Target, a DUF1439 domain-containing protein from Comamonadaceae: MPPRLQHASRRLFLLRASAVALPLGLPLAAHAGFNFFLSEYTASREELQAEITKRFPLTQRYAEVFNVSLLDPVLALDAGANRAALTARLSINSPFLQPSTVGGMVSISSALRYDAPALALRLQDPRAERLELDGVTGRDAERLKRIGGAVAQELLQGYPLRTFKPEELRFGRKTYEIGDITVAQDEIKVQLK

Starting design, a 63-residue minibinder: SLSKEQMKERLHLLMDVIFLVKDEKTKNALIRWAIYKVENIGDPSALDQLKEIIAEYRREDAQ

The target site combines a helical stretch bearing Arg139, Arg143, Arg146 and Ile147 with the strand residues Tyr62 and Phe66 and the loop residues Glu64 and Phe96. The binder lays helix 1 across it, while helix 3 reaches Arg139 and Arg143. Below, residues numbered 62 or higher are the target's, and the rest are the binder's.

All structures and binding effects here are computed, not measured. Each mutant is built on and compared with the reference, the best design so far.

## Mutant 1

Problem: The binder's Tyr57, in helix 3, rests against target Arg143. What does Tyr57Gln do?

Solution: It is predicted to improve binding and becomes the reference. Gln57 hydrogen-bonds to Arg143, and binder His12 and Phe19 gain contacts, although Glu60 loses its salt bridge to Arg143. A polar partner may suit this arginine better than a ring.

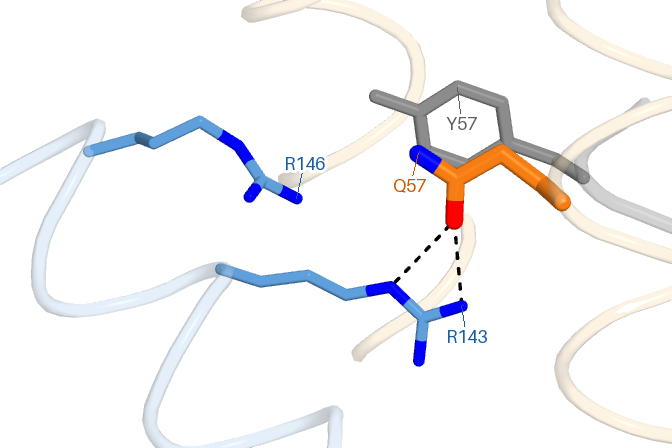
Tyr57Gln beside target Arg143 and Arg146, with the old side chain gray, the new one orange and target residues blue. Throughout, dashed lines are the polar contacts of just the one model drawn; only those that persist from model to model count as bonds in the text.

## Mutant 2

Problem: Asp16 in helix 1 touches target Arg143 and Ile147 and forms a salt bridge with Arg146, while Glu60 lies against Arg139. How does Asp16Asn+Glu60Leu fare?

Solution: Predicted affinity falls sharply. Asn16 keeps the packing but not the salt bridge, and Leu60 makes a backbone hydrogen bond to Arg139. Removing two negative charges beside arginines probably hurts, though their effects cannot be separated.

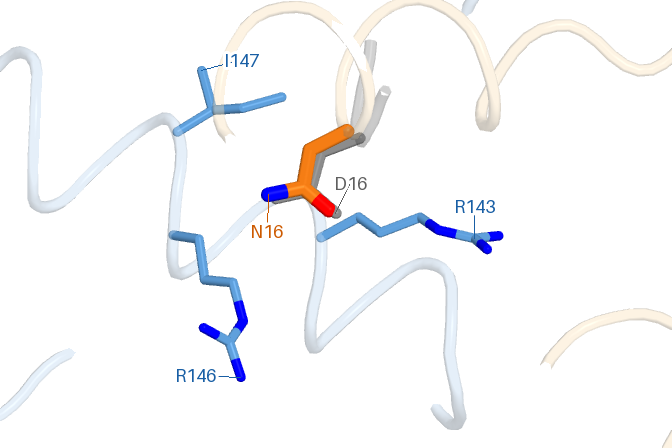
Asp16Asn with target Arg143, Arg146 and Ile147.

## Mutant 3

Problem: The binder's loop residue Val21 touches target Phe96, and Leu30 in helix 2 has no stable contact. What follows from Val21Ile+Leu30Tyr?

Solution: The pair outperforms the reference in silico and is carried forward. Ile21 stays against Phe96 and Tyr30 grazes it, while Leu13 loses Ile147. The larger side chains may cover Phe96 better, but neither can be credited alone.

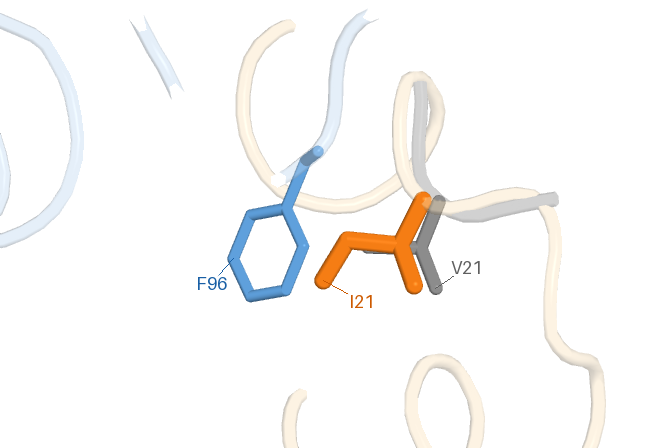
Val21Ile beside target Phe96.

## Mutant 4

Problem: In helix 3, Glu60 meets target Arg139 through packing and a backbone hydrogen bond, and Asp61 forms a salt bridge with Arg143. What about Glu60Arg+Asp61Asn?

Solution: The predicted loss is large. Arg60 keeps the Arg139 contacts but brings positive charge near Arg146, and Asn61 offers Arg143 only a hydrogen bond. Repulsion and weaker attraction are the likely causes.

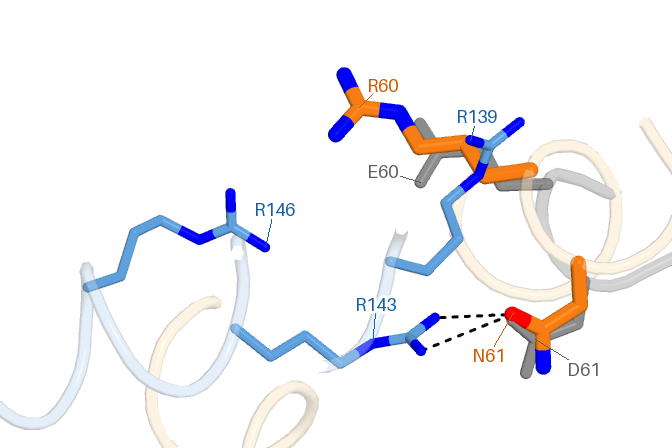
Glu60Arg+Asp61Asn among target Arg139, Arg143 and Arg146.

## Mutant 5

Problem: The binder's Asp16 pairs its charge with target Arg146. What happens with Asp16Gln alone?

Solution: It is far inferior by the score. Gln16 still touches Arg143 and Ile147 and hydrogen-bonds to Arg146, and Leu13 even gains packing. This suggests that a neutral amide cannot stand in for the charged carboxylate.

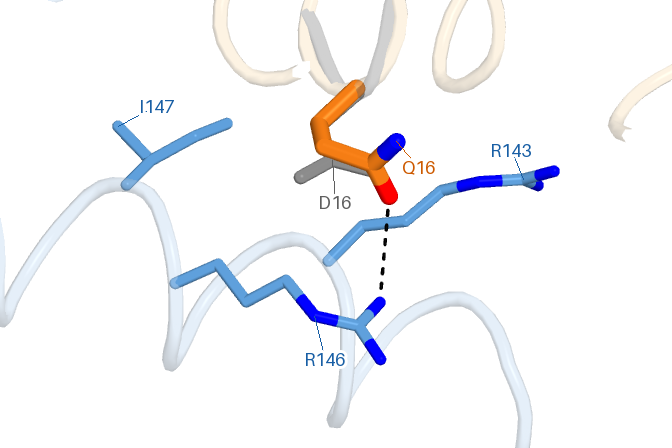
Asp16Gln with target Arg143, Arg146 and Ile147.

## Mutant 6

Problem: Asp16 bridges to target Arg146, and Gln57 hydrogen-bonds to Arg143. How does Asp16Gln+Gln57Trp compare?

Solution: It underperforms badly in silico. The binder cannot be placed reliably, so its contacts are unknown. Since Asp16Gln alone already brings a large predicted loss, the tryptophan's share is unclear.

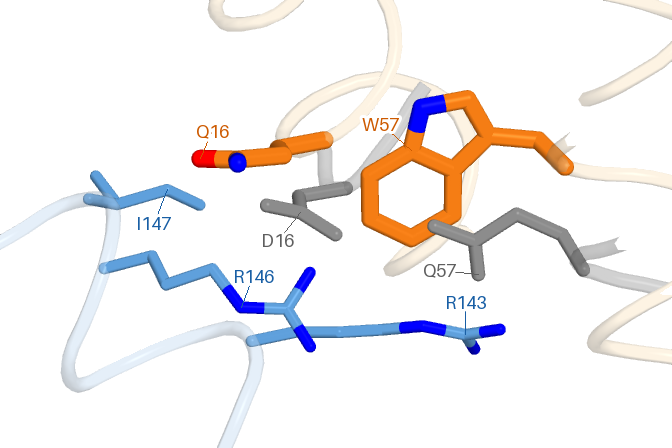
Asp16Gln+Gln57Trp with target Arg143, Arg146 and Ile147.

## Mutant 7

Problem: Gln57 and Asp61 hold target Arg143 by a hydrogen bond and a salt bridge, respectively. What does Gln57His+Asp61Glu do?

Solution: It is predicted to impair binding severely. His57 only brushes Arg143 and Glu61 has no lasting contact, although Asp16 and Glu60 now bridge to that arginine. Side-chain length and geometry seem to matter as well as charge.

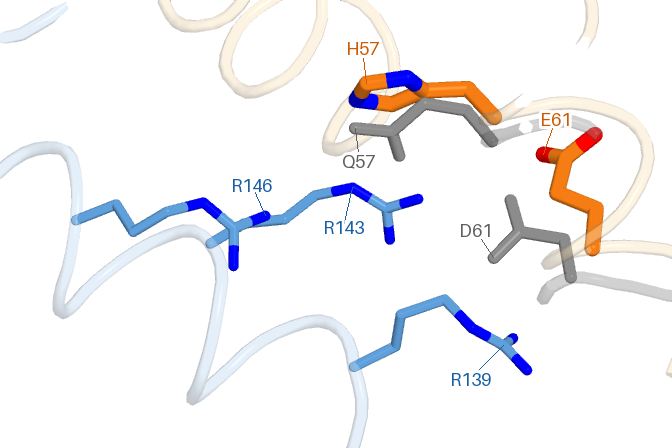
Gln57His+Asp61Glu near target Arg139, Arg143 and Arg146.

## Mutant 8

Problem: Val17 in helix 1 sits against target Tyr62, Ala63, Phe66 and Ile147, while Trp33 in helix 2 has no regular partner. What comes of Val17Ala+Trp33Lys?

Solution: Predicted affinity rises, and this mutant becomes the reference. Ala17 keeps Tyr62 and Phe66, and Lys33 forms a salt bridge with Glu64. Leu13 gains Tyr62 and Ile147, and Leu14 makes a backbone hydrogen bond to Tyr62. The small alanine may let helix 1 settle closer, but the new charge pair could equally be responsible.

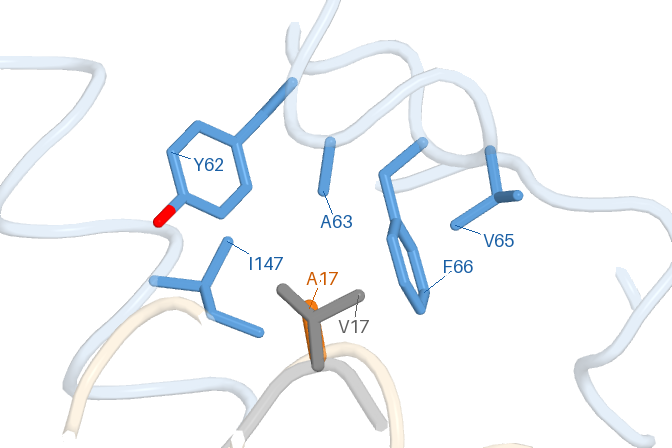
Val17Ala among target Tyr62, Ala63, Val65, Phe66 and Ile147.

## Mutant 9

Problem: Lys37 in helix 2 forms a salt bridge with target Glu64, as Asp61 does with Arg143. What is the effect of Lys37Tyr+Asp61Tyr?

Solution: A large predicted loss follows. Neither tyrosine holds a contact, and Gln57 loses its hydrogen bond. Tyr30 gains one to the Ala63 backbone, apparently too little to offset two missing salt bridges and reduced packing.

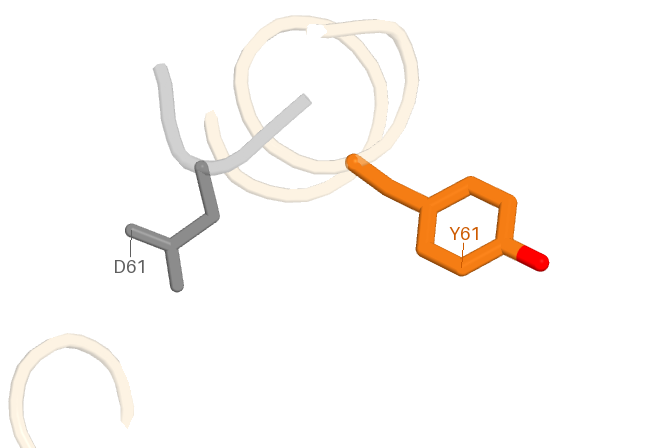
Asp61Tyr, with the old binder laid onto the new pose and no target residue close enough to draw.

## Mutant 10

Problem: Leu20 in helix 1 nestles among target Phe66, Leu97, Asp140, Arg143 and Leu144, and Asp16 pairs with Arg146. How does Asp16Thr+Leu20Glu do?

Solution: It is far inferior by the score, and no trustworthy pose emerges. Plausibly, glutamate is costly to bury among nonpolar groups and beside Asp140, while threonine cannot form the salt bridge.

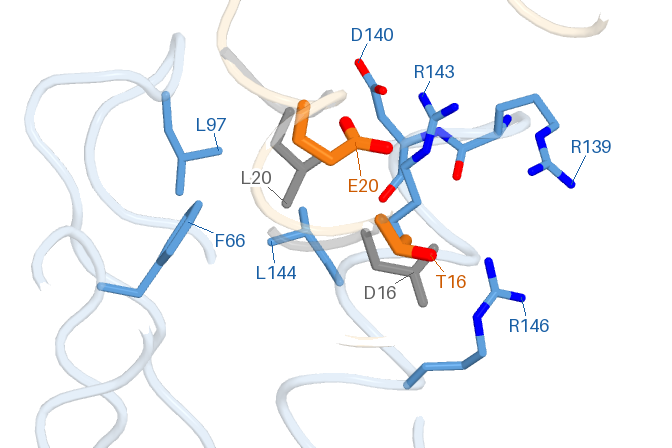
Asp16Thr+Leu20Glu laid onto the reference pose, near target Phe66, Leu97, Asp140, Leu144 and Arg146.

## Mutant 11

Problem: Leu13 in helix 1 touches target Tyr62, Arg146, Ile147 and Ala150, one turn from the Asp16 salt bridge. What does Leu13Phe+Asp16Ser bring?

Solution: Predicted affinity falls steeply. Phe13 adds Val151 to those contacts, but Ser16 only hydrogen-bonds to Arg146, and Leu14 and Ala17 lose Tyr62. The missing charge, the ring's bulk or both may be responsible.

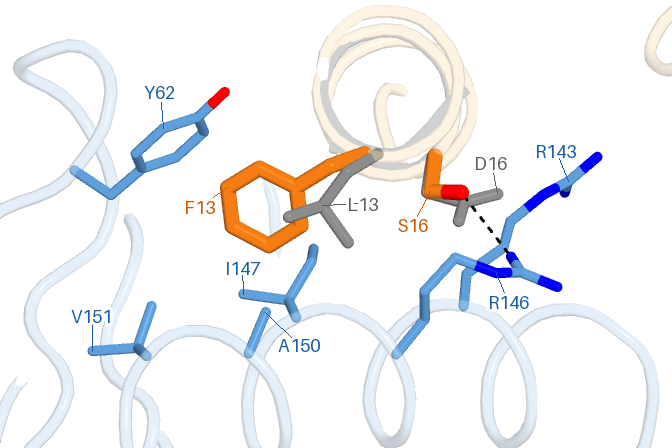
Leu13Phe+Asp16Ser with target Tyr62, Arg143, Arg146, Ile147, Ala150 and Val151.

## Mutant 12

Problem: His12 in helix 1 just reaches target Arg146. What does His12Asn do?

Solution: Predicted binding is about the same, and the reference stays. Asn12 has no stable contact, and Glu60 loses a salt bridge to Arg139, suggesting that both interactions are peripheral.

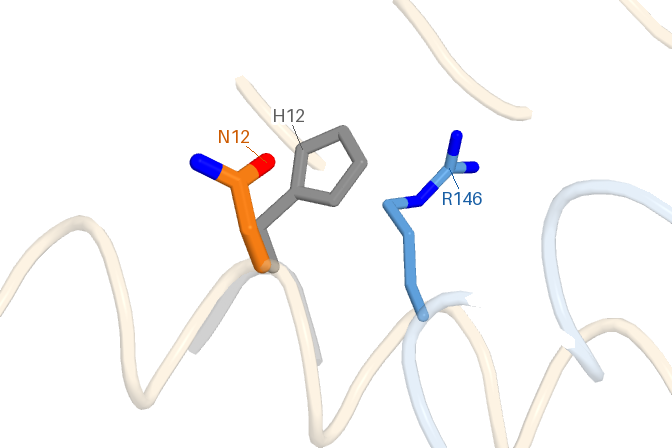
His12Asn near target Arg146.

## Mutant 13

Problem: Asn40 in helix 2 makes no lasting contact with the target. How does Asn40Gly fare?

Solution: It roughly ties in silico and is not kept. Gly40 makes no contact either. Glycine can destabilize a helix, but no such cost shows here.

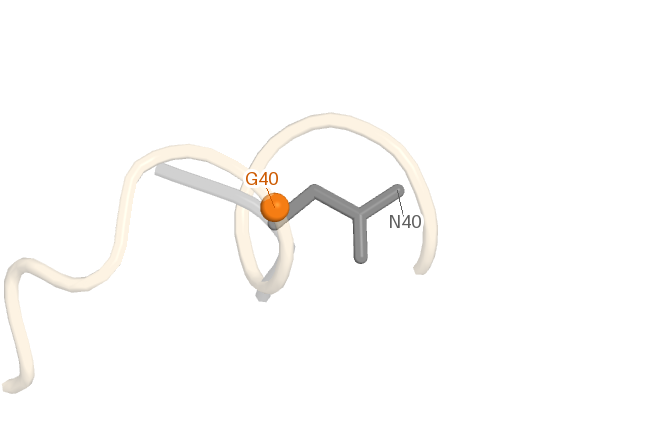
Asn40Gly, with no target residue near enough to draw.

## Mutant 14

Problem: The binder's Leu13 lies between target Tyr62 and the helical Arg146, Ile147 and Ala150. What about Leu13Tyr alone?

Solution: It is predicted to impair binding greatly. Tyr13 keeps only Arg146 and Ala150, Leu14 loses its backbone hydrogen bond, and Tyr30 leaves Phe96. The larger ring probably shifts helix 1 out of its close fit.

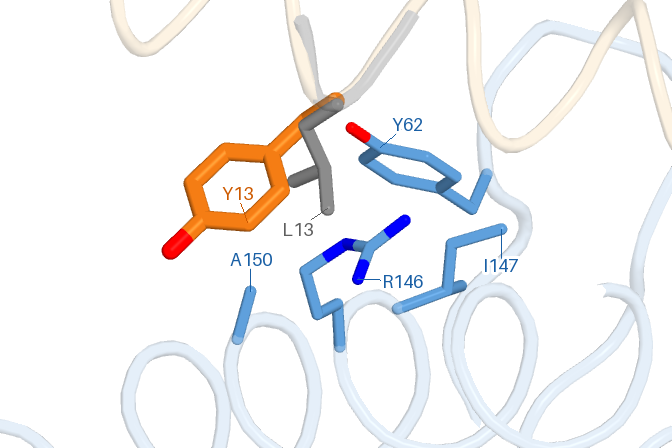
Leu13Tyr among target Tyr62, Arg146, Ile147 and Ala150.

## Mutant 15

Problem: In the binder's loop, Ile21 touches target Phe96, and Lys22 pairs with Asp140 close to the like-charged Arg143. What follows from Ile21Thr+Lys22Arg?

Solution: The mutant underperforms by a wide margin in silico. The Phe96 contact and the salt bridge both persist, though Tyr30 loses Val65, so the contacts explain little. Polar threonine may cover Phe96 less well.

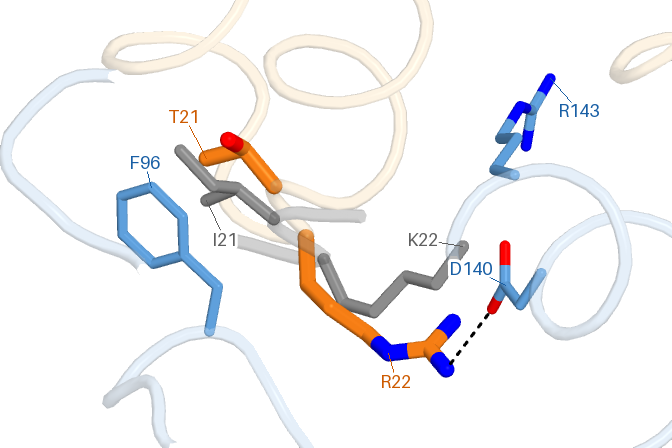
Ile21Thr+Lys22Arg with target Phe96, Asp140 and Arg143.

## Mutant 16

Problem: Ala17 meets target Tyr62 and Phe66, and Leu20 sits among Phe66, Leu97 and Leu144. How does Ala17Val+Leu20His compare?

Solution: It gives a large predicted loss, with no dependable pose. Earlier references accommodate Val17, so suspicion falls on the polar histidine in a largely nonpolar spot, although it is not tested alone.

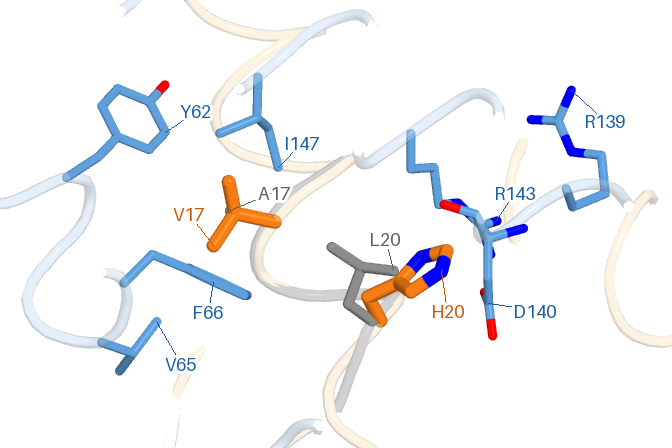
Ala17Val+Leu20His laid onto the reference pose, near target Tyr62, Phe66, Asp140, Arg143 and Ile147.

## Mutant 17

Problem: Leu14 hydrogen-bonds through its backbone to target Tyr62, and Glu60 packs and pairs with Arg139. What does Leu14Phe+Glu60Gly do?

Solution: Predicted affinity hardly moves, so the reference stands. Phe14 keeps the backbone bond and adds Ala63, while Gly60 scarcely reaches Arg139. Either both side chains matter little, or a gain cancels a loss.

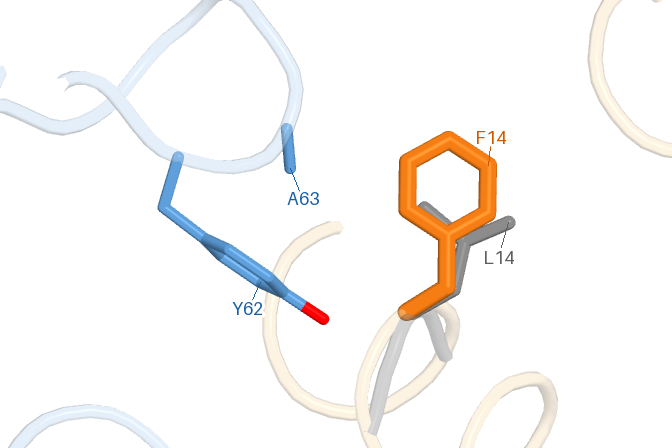
Leu14Phe beside target Tyr62 and Ala63.

## Mutant 18

Problem: In helix 2, Tyr30 leans on target Val65 and Phe96, while Arg32 has no consistent contact. What comes of Tyr30Ile+Arg32Lys?

Solution: It is inferior by the score. Neither new residue holds a contact, and binder Thr26 loses Phe96. Isoleucine is probably too short to reach the patch that tyrosine covers.

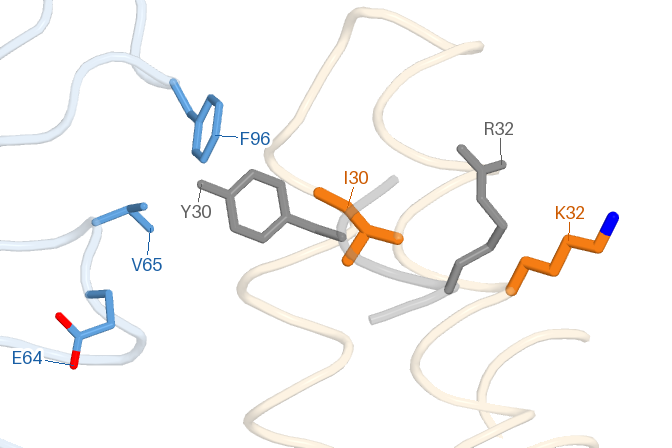
Tyr30Ile+Arg32Lys near target Glu64, Val65 and Phe96.

## What this target wants

The best design is mutant 8, which carries Val17Ala+Val21Ile+Leu30Tyr+Trp33Lys+Tyr57Gln. It far outperforms the starting design in silico, and its interface is predicted with confidence.

Final sequence: SLSKEQMKERLHLLMDAIFLIKDEKTKNAYIRKAIYKVENIGDPSALDQLKEIIAEQRREDAQ

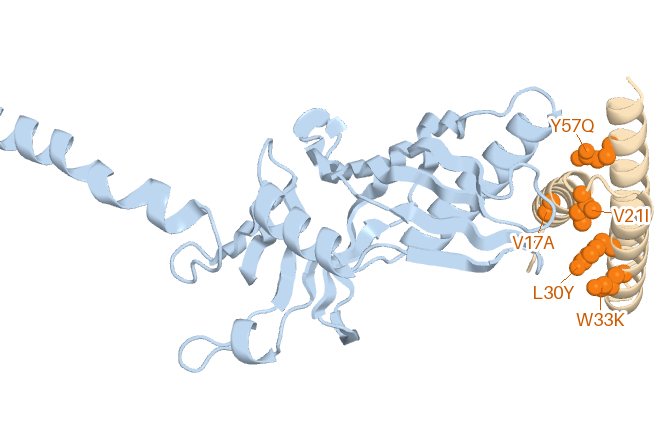
The final complex, with the target pale blue, the binder pale orange and side chains that differ from the start as orange spheres.

On binder helix 1, the predictions favor aspartate at 16, facing target Arg146, and leucine at 13, between Tyr62 and Ile147. Single mutations support both choices, as well as glutamine over tyrosine at 57, beside Arg143.

The evidence from paired mutations is less direct. It favors nonpolar leucine at 20, small alanine at 17, and isoleucine at 21 with tyrosine at 30 around target Phe96. It also favors complementary charges: lysines at 33 and 37 for Glu64, and aspartate at 61 for Arg143.

Binder positions 12, 14, 40 and perhaps 60 appear more tolerant. The predictions argue against neutralizing Asp16, placing an aromatic ring at 13, putting polar side chains at 20 or 21, and bringing positive charge from helix 3 toward the target's arginines.